# Fitting a nanobody to an Lrp/AsnC family regulator

A lone tyrosine stands out in the target site, on a helix joined by a short loop to a strand. The site belongs to an Lrp/AsnC family transcriptional regulator from Actinomycetes, and the sequence here may be just one domain of it.

Target: MIRRFTAELDLTALGRPVQALVAVHVYPPSRAVLQPFRDWVHTVPEVMGIFITTGSDDFLLHVAVSSTDELYSFVADRLTRHKEVMEVRTHIIYEHLTRRAIEATRPVTPPRNSGPS

Starting nanobody: QVQLVESGGGLVQPGGSLRLSCAASGFTVSNNLMAWFRQAPGKEREGVSWLFSFSSGPTYVDSVKDRFTISRHNANNTVYLQMNMLKPEDTAIYYCAATGPGPFSRNFRRYEYWGQGTQVTVSS

Predicted starting complex, target first:
Amino acid sequence: MIRRFTAELDLTALGRPVQALVAVHVYPPSRAVLQPFRDWVHTVPEVMGIFITTGSDDFLLHVAVSSTDELYSFVADRLTRHKEVMEVRTHIIYEHLTRRAIEATRPVTPPRNSGPS
Amino acid sequence: QVQLVESGGGLVQPGGSLRLSCAASGFTVSNNLMAWFRQAPGKEREGVSWLFSFSSGPTYVDSVKDRFTISRHNANNTVYLQMNMLKPEDTAIYYCAATGPGPFSRNFRRYEYWGQGTQVTVSS
Repeated sequence: MIRRFTAELDLTALGRPVQALVAVHVYPPSRAVLQPFRDWVHTVPEVMGIFITTGSDDFLLHVAVSSTDELYSFVADRLTRHKEVMEVRTHIIYEHLTRRAIEATRPVTPPRNSGPS
Repeated sequence: QVQLVESGGGLVQPGGSLRLSCAASGFTVSNNLMAWFRQAPGKEREGVSWLFSFSSGPTYVDSVKDRFTISRHNANNTVYLQMNMLKPEDTAIYYCAATGPGPFSRNFRRYEYWGQGTQVTVSS
């Protein structure tokens, strides 16, 4: 099952060699607070992806920037200015491995063509 | 042994200014997240300002932005809070707080080191 074709971006060649997962805890965790924060983060060019998660944090942001100084400035100057942002934890990515082939958890069964039999 | 000692509190008229000092020993203020918290009567401690160890600007709670300035002086290992245009609602015990290398938090329960506090009273 293929939903679309995409290209893998070379973030280093785009001037963004420093990547991080930035965990953000928002309070209060209501739709009225979470939705505007989500919509704002979606407009932020440093953010490559957004995961809305369960657990102690509400958002896990994939961030790509030019330096560790820029990463911490993003946290301090962009994220912490939001009063709903209660906590921020930053995890710098040293390596990101992905599978080239994804196996199904159970066999993919072709459509059965039983015909007039 | 980590110690934080606040000073510079007092009684001031509305619109006045105070400068709080937080002298640190047992660690280096430039290597840690430094923060000021305050506690008004009957309320929980609330964050006021945060000074990061990195080359970034400080963060302030909205109610004090443009009136308060956090800074540090590395030679004497001291953090300051310059408070201008003080209002009666700024009346509180002000605490200097620190945590080791770690995440940002507005939650006072995440901070490991605390001073004894200094009283600021803004009379109306």

Every structure and outcome below reflects a model's prediction, with nothing measured at the bench. Numbering is sequential along each chain and follows no antibody scheme.

At the start, the nanobody's CDR2 loop meets the target's helix at Tyr72, Ala76 and Thr80, while its CDR3 loop follows the target's strand from Met86 to Arg89. Each design is made from the best one so far, the incumbent, and compared with it.

## Design 1

Q: What happens when CDR3 changes phenylalanine 104 to methionine and serine 105 to tryptophan?

A: The result is a far poorer predicted binder. In the incumbent, Phe104 rests against the target's Thr80 and Val88 and pairs backbones with Val88, while Ser105 hydrogen-bonds to the target's Glu87. The model cannot place the variant reliably, and neither substitution is kept.

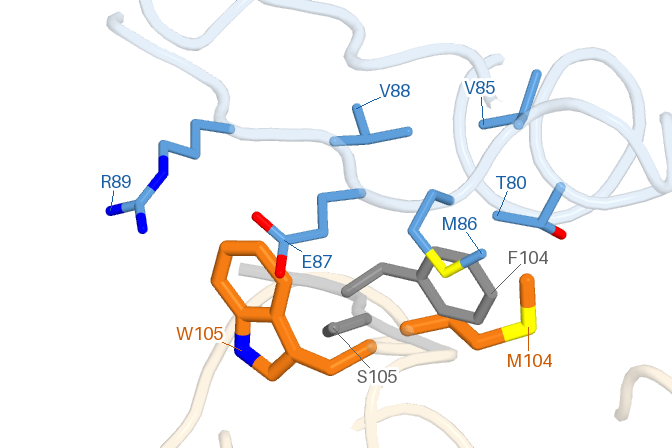
Phenylalanine 104 to methionine and serine 105 to tryptophan, overlaid on the earlier pose near target Thr80, Glu87 and Val88, with old side chains gray, new ones orange and target residues blue. In every panel, a dashed line is a polar contact in that particular model; the discussion ignores those that don't recur across predictions.

## Design 2

Q: What about threonine 28 to proline in CDR1, with phenylalanine 54 to lysine in CDR2?

A: This pair is expected to enhance affinity and becomes the incumbent. Lys54 keeps phenylalanine's contact with the target's Tyr72 and adds a salt bridge to its Asp69. The binder's Phe52 also reaches Tyr72, and its Ser56 hydrogen-bonds to the target's Asp77. Position 28 has no steady contact before or after, so lysine is the likelier cause, though it is not tested alone.

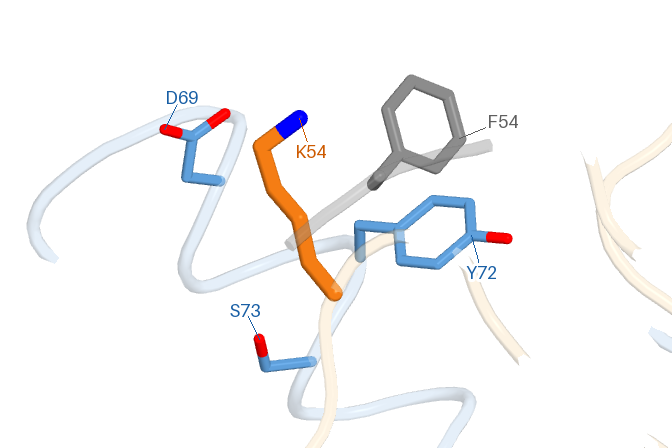
Phenylalanine 54 to lysine, beside target Asp69, Tyr72 and Ser73.

## Design 3

Q: How does the binder fare with phenylalanine 104 to serine and serine 105 to aspartate?

A: It is much less likely to bind, by the model, so the incumbent stays. No dependable pose emerges. Serine probably cannot replace the ring's packing against the target's Thr80 and Val88, and aspartate may repel the target's Glu87, which Ser105 hydrogen-bonds to.

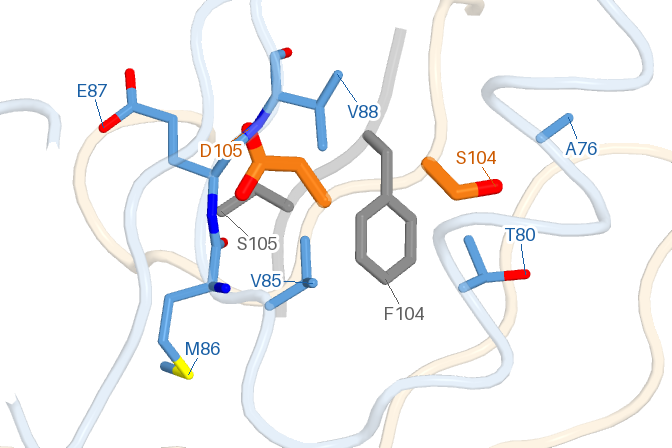
Phenylalanine 104 to serine and serine 105 to aspartate, near target Thr80, Glu87 and Val88.

## Design 4

Q: What does phenylalanine 104 to leucine do on its own?

A: It is predicted to destabilize the complex greatly and is dropped. Leu104 retains the backbone bond to the target's Val88, but its packing moves from Thr80 and Val88 to Val75 and Ala76. In CDR2, Phe52 loses the target's Tyr72 and Ala76, and Lys54 stops packing against Asp69. Hydrophobicity alone seems insufficient here: the flat ring may help seat both loops.

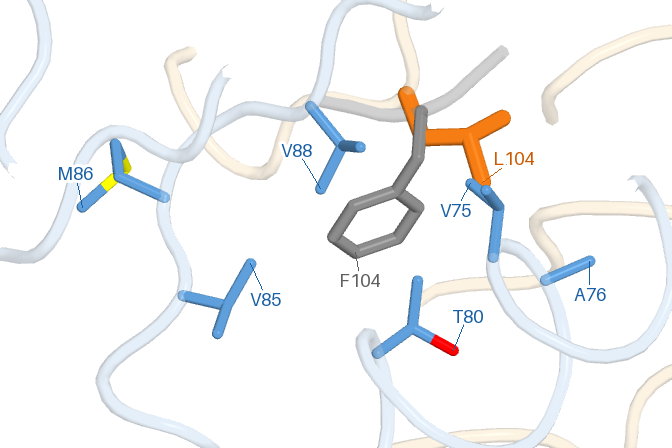
Phenylalanine 104 to leucine, among target Val75, Ala76, Thr80 and Val88.

## Design 5

Q: What follows from changing proline 103 to leucine in CDR3?

A: The design is a better predicted binder and takes over as incumbent. Pro103 touches only the target's Arg89, whereas Leu103 lies against both Glu87 and Arg89. The binder's Gly102 gains a backbone bond with the target's Thr90, and Pro101 replaces Phe52 in contact with the target's Tyr72. Longer reach and a freer backbone plausibly improve the fit to the strand, even though the binder's Arg110 now sits near the similarly charged Arg89.

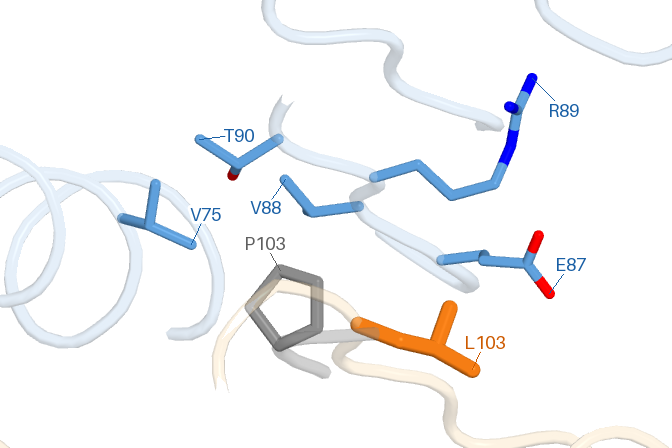
Proline 103 to leucine, alongside target Glu87, Arg89 and Thr90.

## Design 6

Q: How does serine 105 to asparagine affect the binder?

A: It is expected to reduce affinity, so serine stays. Asn105 still touches the target's Glu87 but loses the hydrogen bond, and the binder's Leu103 slips off that glutamate. New hydrogen bonds from Gly102 to the target's Thr90 and from Arg106 to its His82 backbone apparently do not compensate. A short hydroxyl side chain may suit the spacing better.

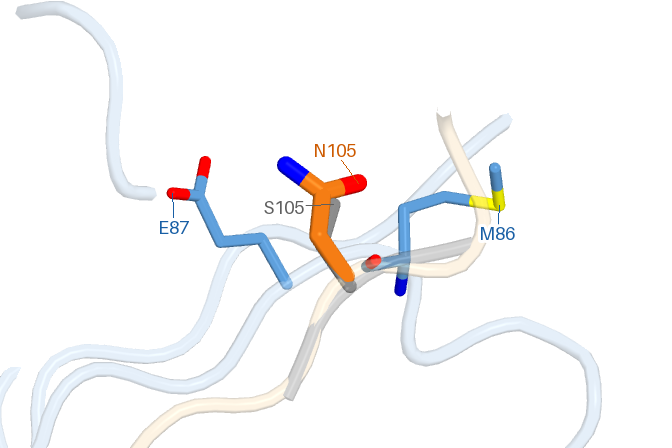
Serine 105 to asparagine, next to target Met86 and Glu87.

## Design 7

Q: What comes of lysine 54 to serine in CDR2, plus glycine 102 to asparagine in CDR3?

A: Together they are predicted to stabilize the complex, and both carry forward. Ser54 gives up the salt bridge to the target's Asp69, instead nestling against Tyr72 and Ser73 and hydrogen-bonding to the latter. The binder's Ser55 now bonds to Asp69, while its Ser56 touches Ser73 and loses a backbone bond to Asp77.

Asn102 keeps glycine's backbone pairing with the target's Thr90, packs against Thr90 and Tyr72, and hydrogen-bonds to the tyrosine. Both loops gain polar contacts, so neither substitution can claim sole credit.

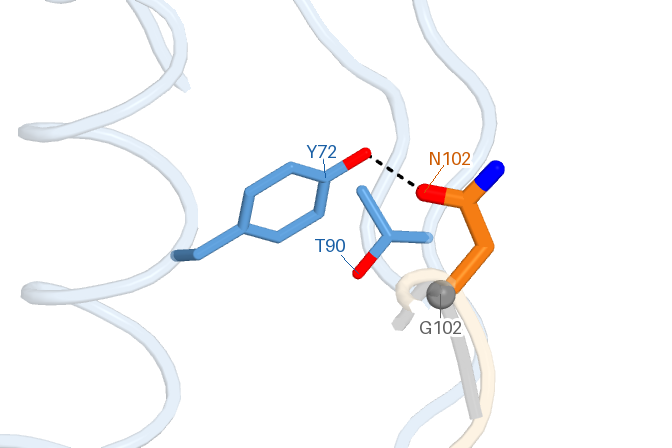
Glycine 102 to asparagine, with target Tyr72 and Thr90.

## Design 8

Q: What if the binder takes phenylalanine 104 to tyrosine and serine 105 to aspartate?

A: This design is far inferior by the score and is set aside. The incumbent's Phe104 contacts the target's Thr80, Glu87 and Val88, but the variant has no trustworthy pose to compare. The added hydroxyl may fit badly, aspartate may repel Glu87, or both.

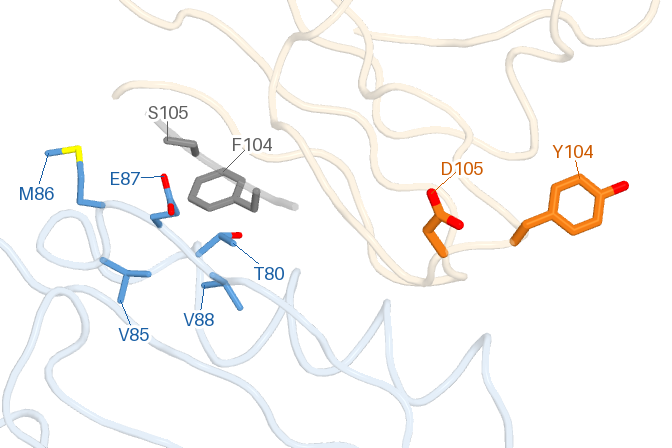
Phenylalanine 104 to tyrosine and serine 105 to aspartate, overlaid on the earlier pose near target Thr80, Glu87 and Val88.

## Design 9

Q: How does CDR3 respond to leucine 103 to valine and arginine 110 to serine?

A: Predicted affinity is about unchanged, and the incumbent remains. Val103 keeps contact with the target's Arg89 but not Glu87. Ser110 replaces the salt bridge to Glu87 with a hydrogen bond and removes the positive charge near Arg89. Elsewhere, the binder's Asn102 loses Tyr72, its Phe104 loses Glu87, and its Ser105 gains a bond to the target's Met86 backbone. Relief from repulsion may help offset the losses.

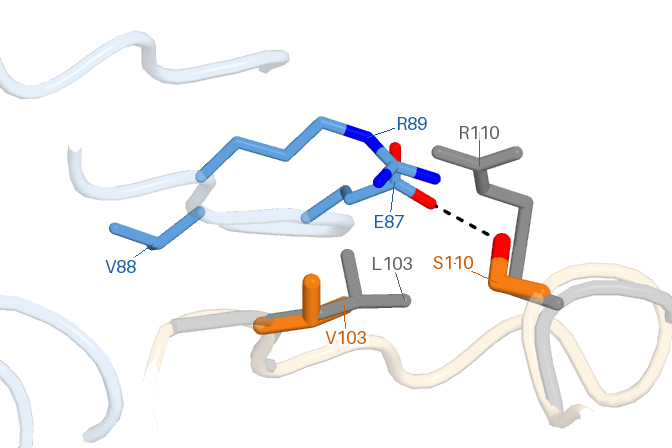
Leucine 103 to valine and arginine 110 to serine, by target Glu87, Val88 and Arg89.

## Design 10

Q: What is the effect of serine 54 to histidine in CDR2?

A: By the model, this variant is less likely to bind, and it is not kept. His54 touches the target's Tyr72 but loses both packing and hydrogen bonding with Ser73. The binder's Ser55 lets go of the target's Asp69 and its Phe104 of Glu87, although Gly57 gains a backbone bond to the target's Asp77. The larger ring probably disturbs the loop's fit to the helix.

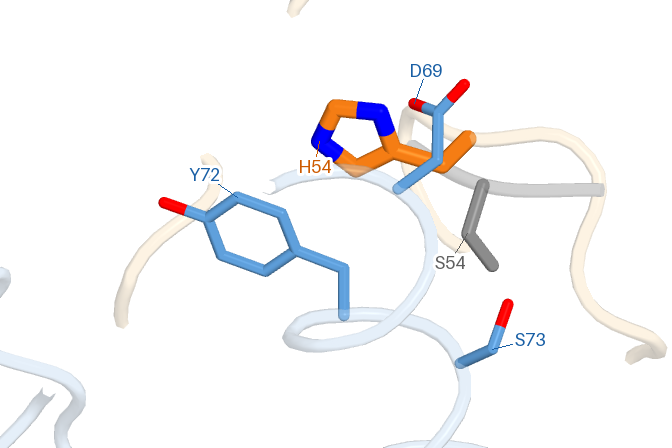
Serine 54 to histidine, near target Asp69, Tyr72 and Ser73.

## Design 11

Q: And asparagine 102 to histidine in CDR3?

A: The two designs are about level by the score, so asparagine stays. His102 reproduces the hydrogen bond to the target's Tyr72, the packing against Tyr72 and Thr90, and the backbone pairing with Thr90. It also reaches the target's Ile92, with no evident benefit.

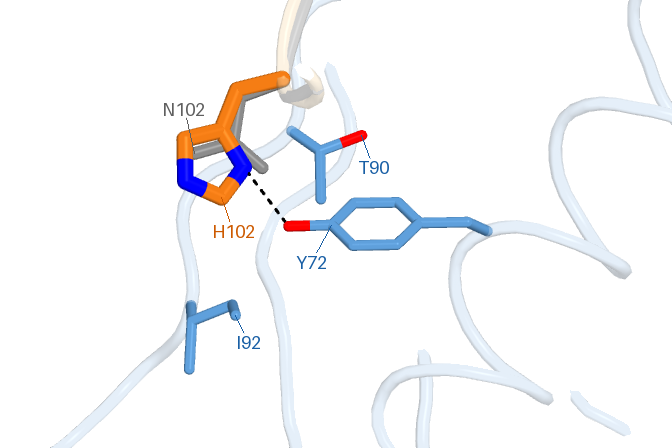
Asparagine 102 to histidine, with target Tyr72, Thr90 and Ile92.

## Design 12

Q: What do phenylalanine 52 to tryptophan in CDR2 and arginine 106 to tyrosine in CDR3 do together?

A: They are expected to reduce affinity sharply, and both are discarded. Trp52 leaves the target's Ala76 and Thr80 for Tyr72 and Val75. Tyr106 keeps arginine's links to the target's Thr80 and Met86 but trades a hydrogen bond to the Val85 backbone for packing. The binder's Ser54 and Ser56 stop packing against Ser73, and its Thr59 loses a bond to Thr80. Tryptophan may displace CDR2, and tyrosine offers fewer hydrogen-bond donors, but their effects cannot be separated.

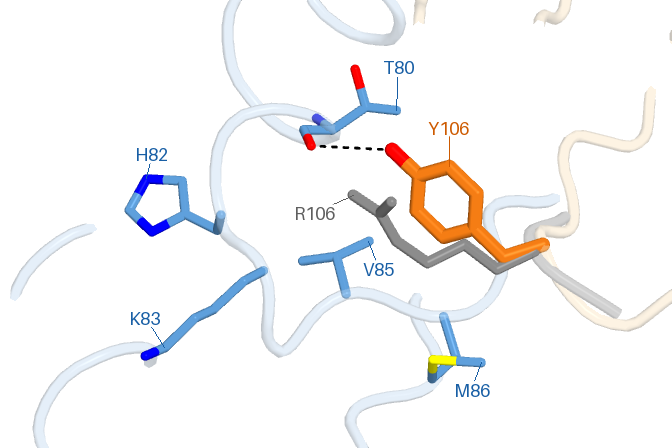
Arginine 106 to tyrosine, near target Thr80, Val85 and Met86.

## Design 13

Q: How does the binder do with serine 54 to tyrosine?

A: It is a poorer predicted binder, leaving the incumbent in place. Tyr54 still lies against the target's Tyr72 and Ser73, but bonds to the Tyr72 backbone instead of Ser73. The binder's Phe104 also loses contact with Glu87. As with histidine, the missing bond to Ser73 may matter.

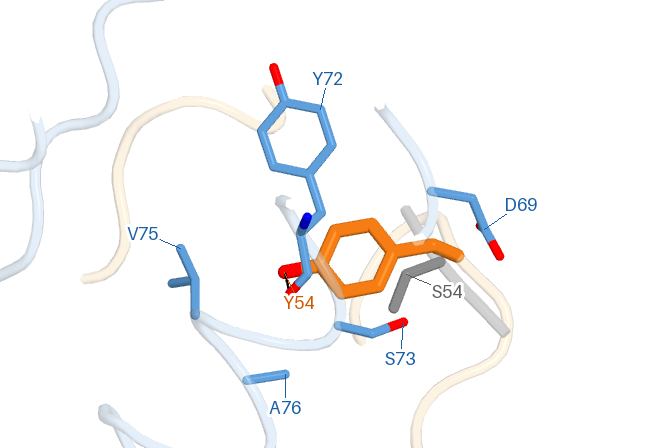
Serine 54 to tyrosine, beside target Asp69, Tyr72 and Ser73.

## Design 14

Q: What results from leucine 103 to tyrosine with phenylalanine 104 to serine?

A: The pair is predicted to destabilize the complex severely and goes no further. The incumbent's two residues cover the target's Thr80 and Glu87 through Arg89, while the variant finds no convincing placement. An aromatic ring at 103 apparently cannot stand in for the one removed from 104.

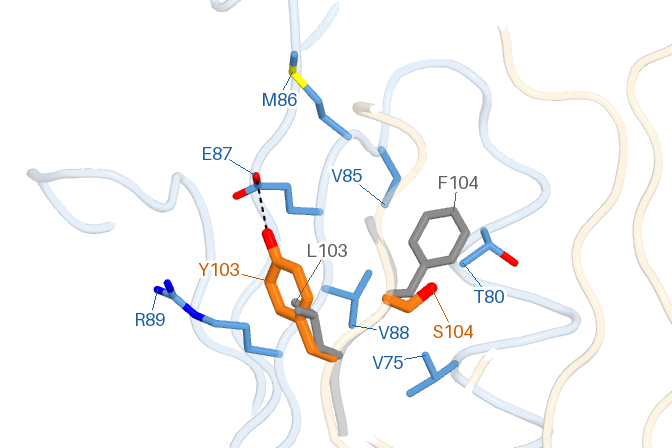
Leucine 103 to tyrosine and phenylalanine 104 to serine, near target Thr80, Glu87, Val88 and Arg89.

## Design 15

Q: What does proline 101 to threonine do in CDR3?

A: It is inferior by the score, so proline is retained. Pro101 leans on the target's Tyr72, whereas Thr101 makes no lasting contact. The binder's Asn102 also loses its hydrogen bond to Tyr72, and its Leu103 leaves Glu87. Proline may supply both a nonpolar surface and the stiffness that positions its neighbours.

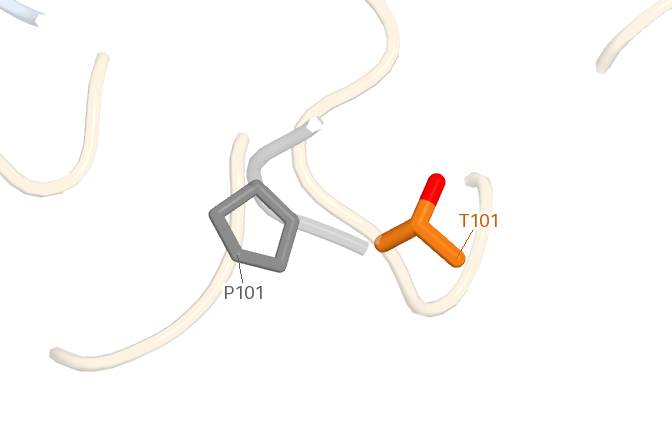
Proline 101 to threonine, with the old binder overlaid on the new pose and no target residue near enough to draw.

## Design 16

Q: What about serine 56 to threonine in CDR2, with proline 101 to aspartate in CDR3?

A: The combination is expected to reduce affinity and is not adopted. Thr56 keeps contact with the target's Ser73 and adds Tyr72, while Asp101 leaves Tyr72 for a salt bridge with the target's Arg89. The binder's Phe52 gains Val75 and its Asn102 another bond to Thr90, but Ser54 stops packing against the target's Ser73 and Ser55 loses Asp69. The new contacts seem not to repay those given up.

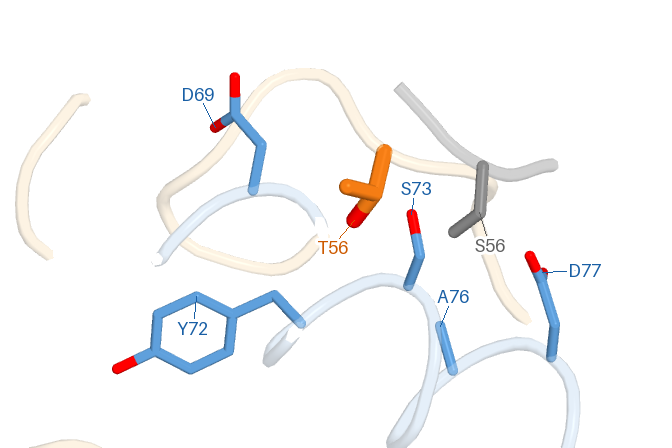
Serine 56 to threonine, near target Tyr72, Ser73 and Asp77.

## Design 17

Q: How does CDR2 respond to phenylalanine 52 to glutamine and serine 55 to threonine?

A: The design is less likely to bind, by the model, and the incumbent stands. Phe52 sits against the target's Ala76 and Thr80, whereas Gln52 only grazes the helix. Thr55 touches the target's Asp69 without serine's hydrogen bonds, and its backbone bonds to Ser73 instead. The binder's Ser54 and Phe104 lose packing, though its Gly57 gains a backbone bond to Asp77. Either substitution could be responsible.

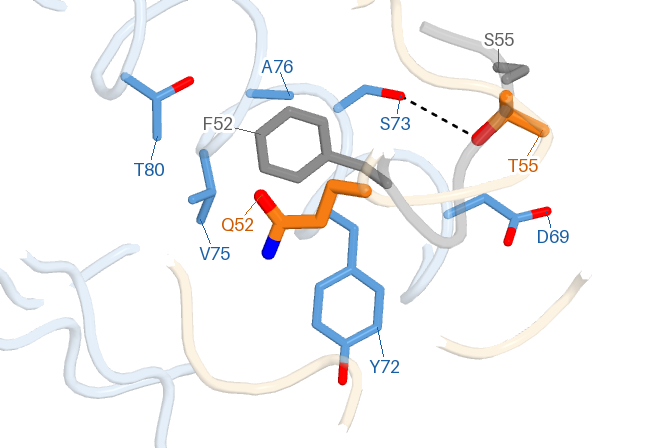
Phenylalanine 52 to glutamine and serine 55 to threonine, with target Asp69, Ser73, Ala76 and Thr80.

## The final nanobody

Design 7 is the best overall and a far better predicted binder than the start. It carries threonine 28 to proline, phenylalanine 54 to serine, glycine 102 to asparagine and proline 103 to leucine.

Final sequence: QVQLVESGGGLVQPGGSLRLSCAASGFPVSNNLMAWFRQAPGKEREGVSWLFSSSSGPTYVDSVKDRFTISRHNANNTVYLQMNMLKPEDTAIYYCAATGPNLFSRNFRRYEYWGQGTQVTVSS

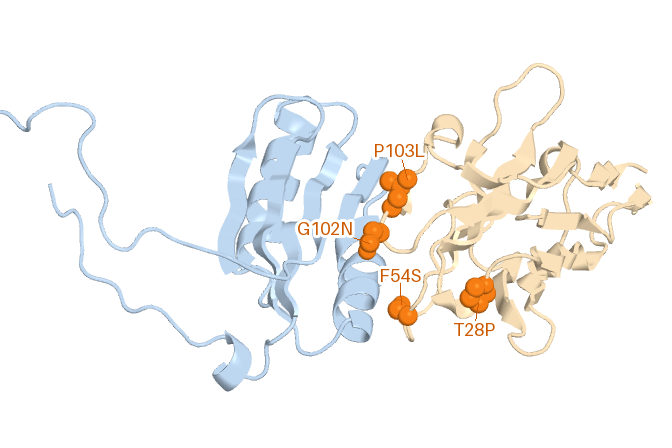
The whole final complex, with the target pale blue, the binder pale orange and side chains that differ from the start as orange spheres.

## What this target wants

Along the target's strand, the predictions favor a CDR3 whose positions 102, 104 and 106 pair backbones with Thr90, Val88 and Met86. They strongly favor phenylalanine at 104, against the target's Thr80 and Val88. Every design replacing it fares far worse, although only leucine is tested alone. Beside it, they prefer leucine over proline at 103, and serine at 105 to hydrogen-bond with the target's Glu87. The binder's Arg106 bonds to the target's backbone, but its contribution is never isolated. The salt bridge from Arg110 appears dispensable, at least alongside valine at 103.

Around the target's Tyr72, the predictions favor proline at binder position 101 and a hydrogen-bonding asparagine or histidine at 102. On the rest of the helix, they favor a CDR2 with Phe52 against Ala76 and Thr80, and small serines at 54 and 55 bonding to Ser73 and Asp69, though much of that evidence comes from paired substitutions.

They disfavor losing the binder's Phe104 or Pro101, enlarging its Ser105, and replacing its Ser54 with a ring. Extra contacts bring no predicted gain in designs that give up these features.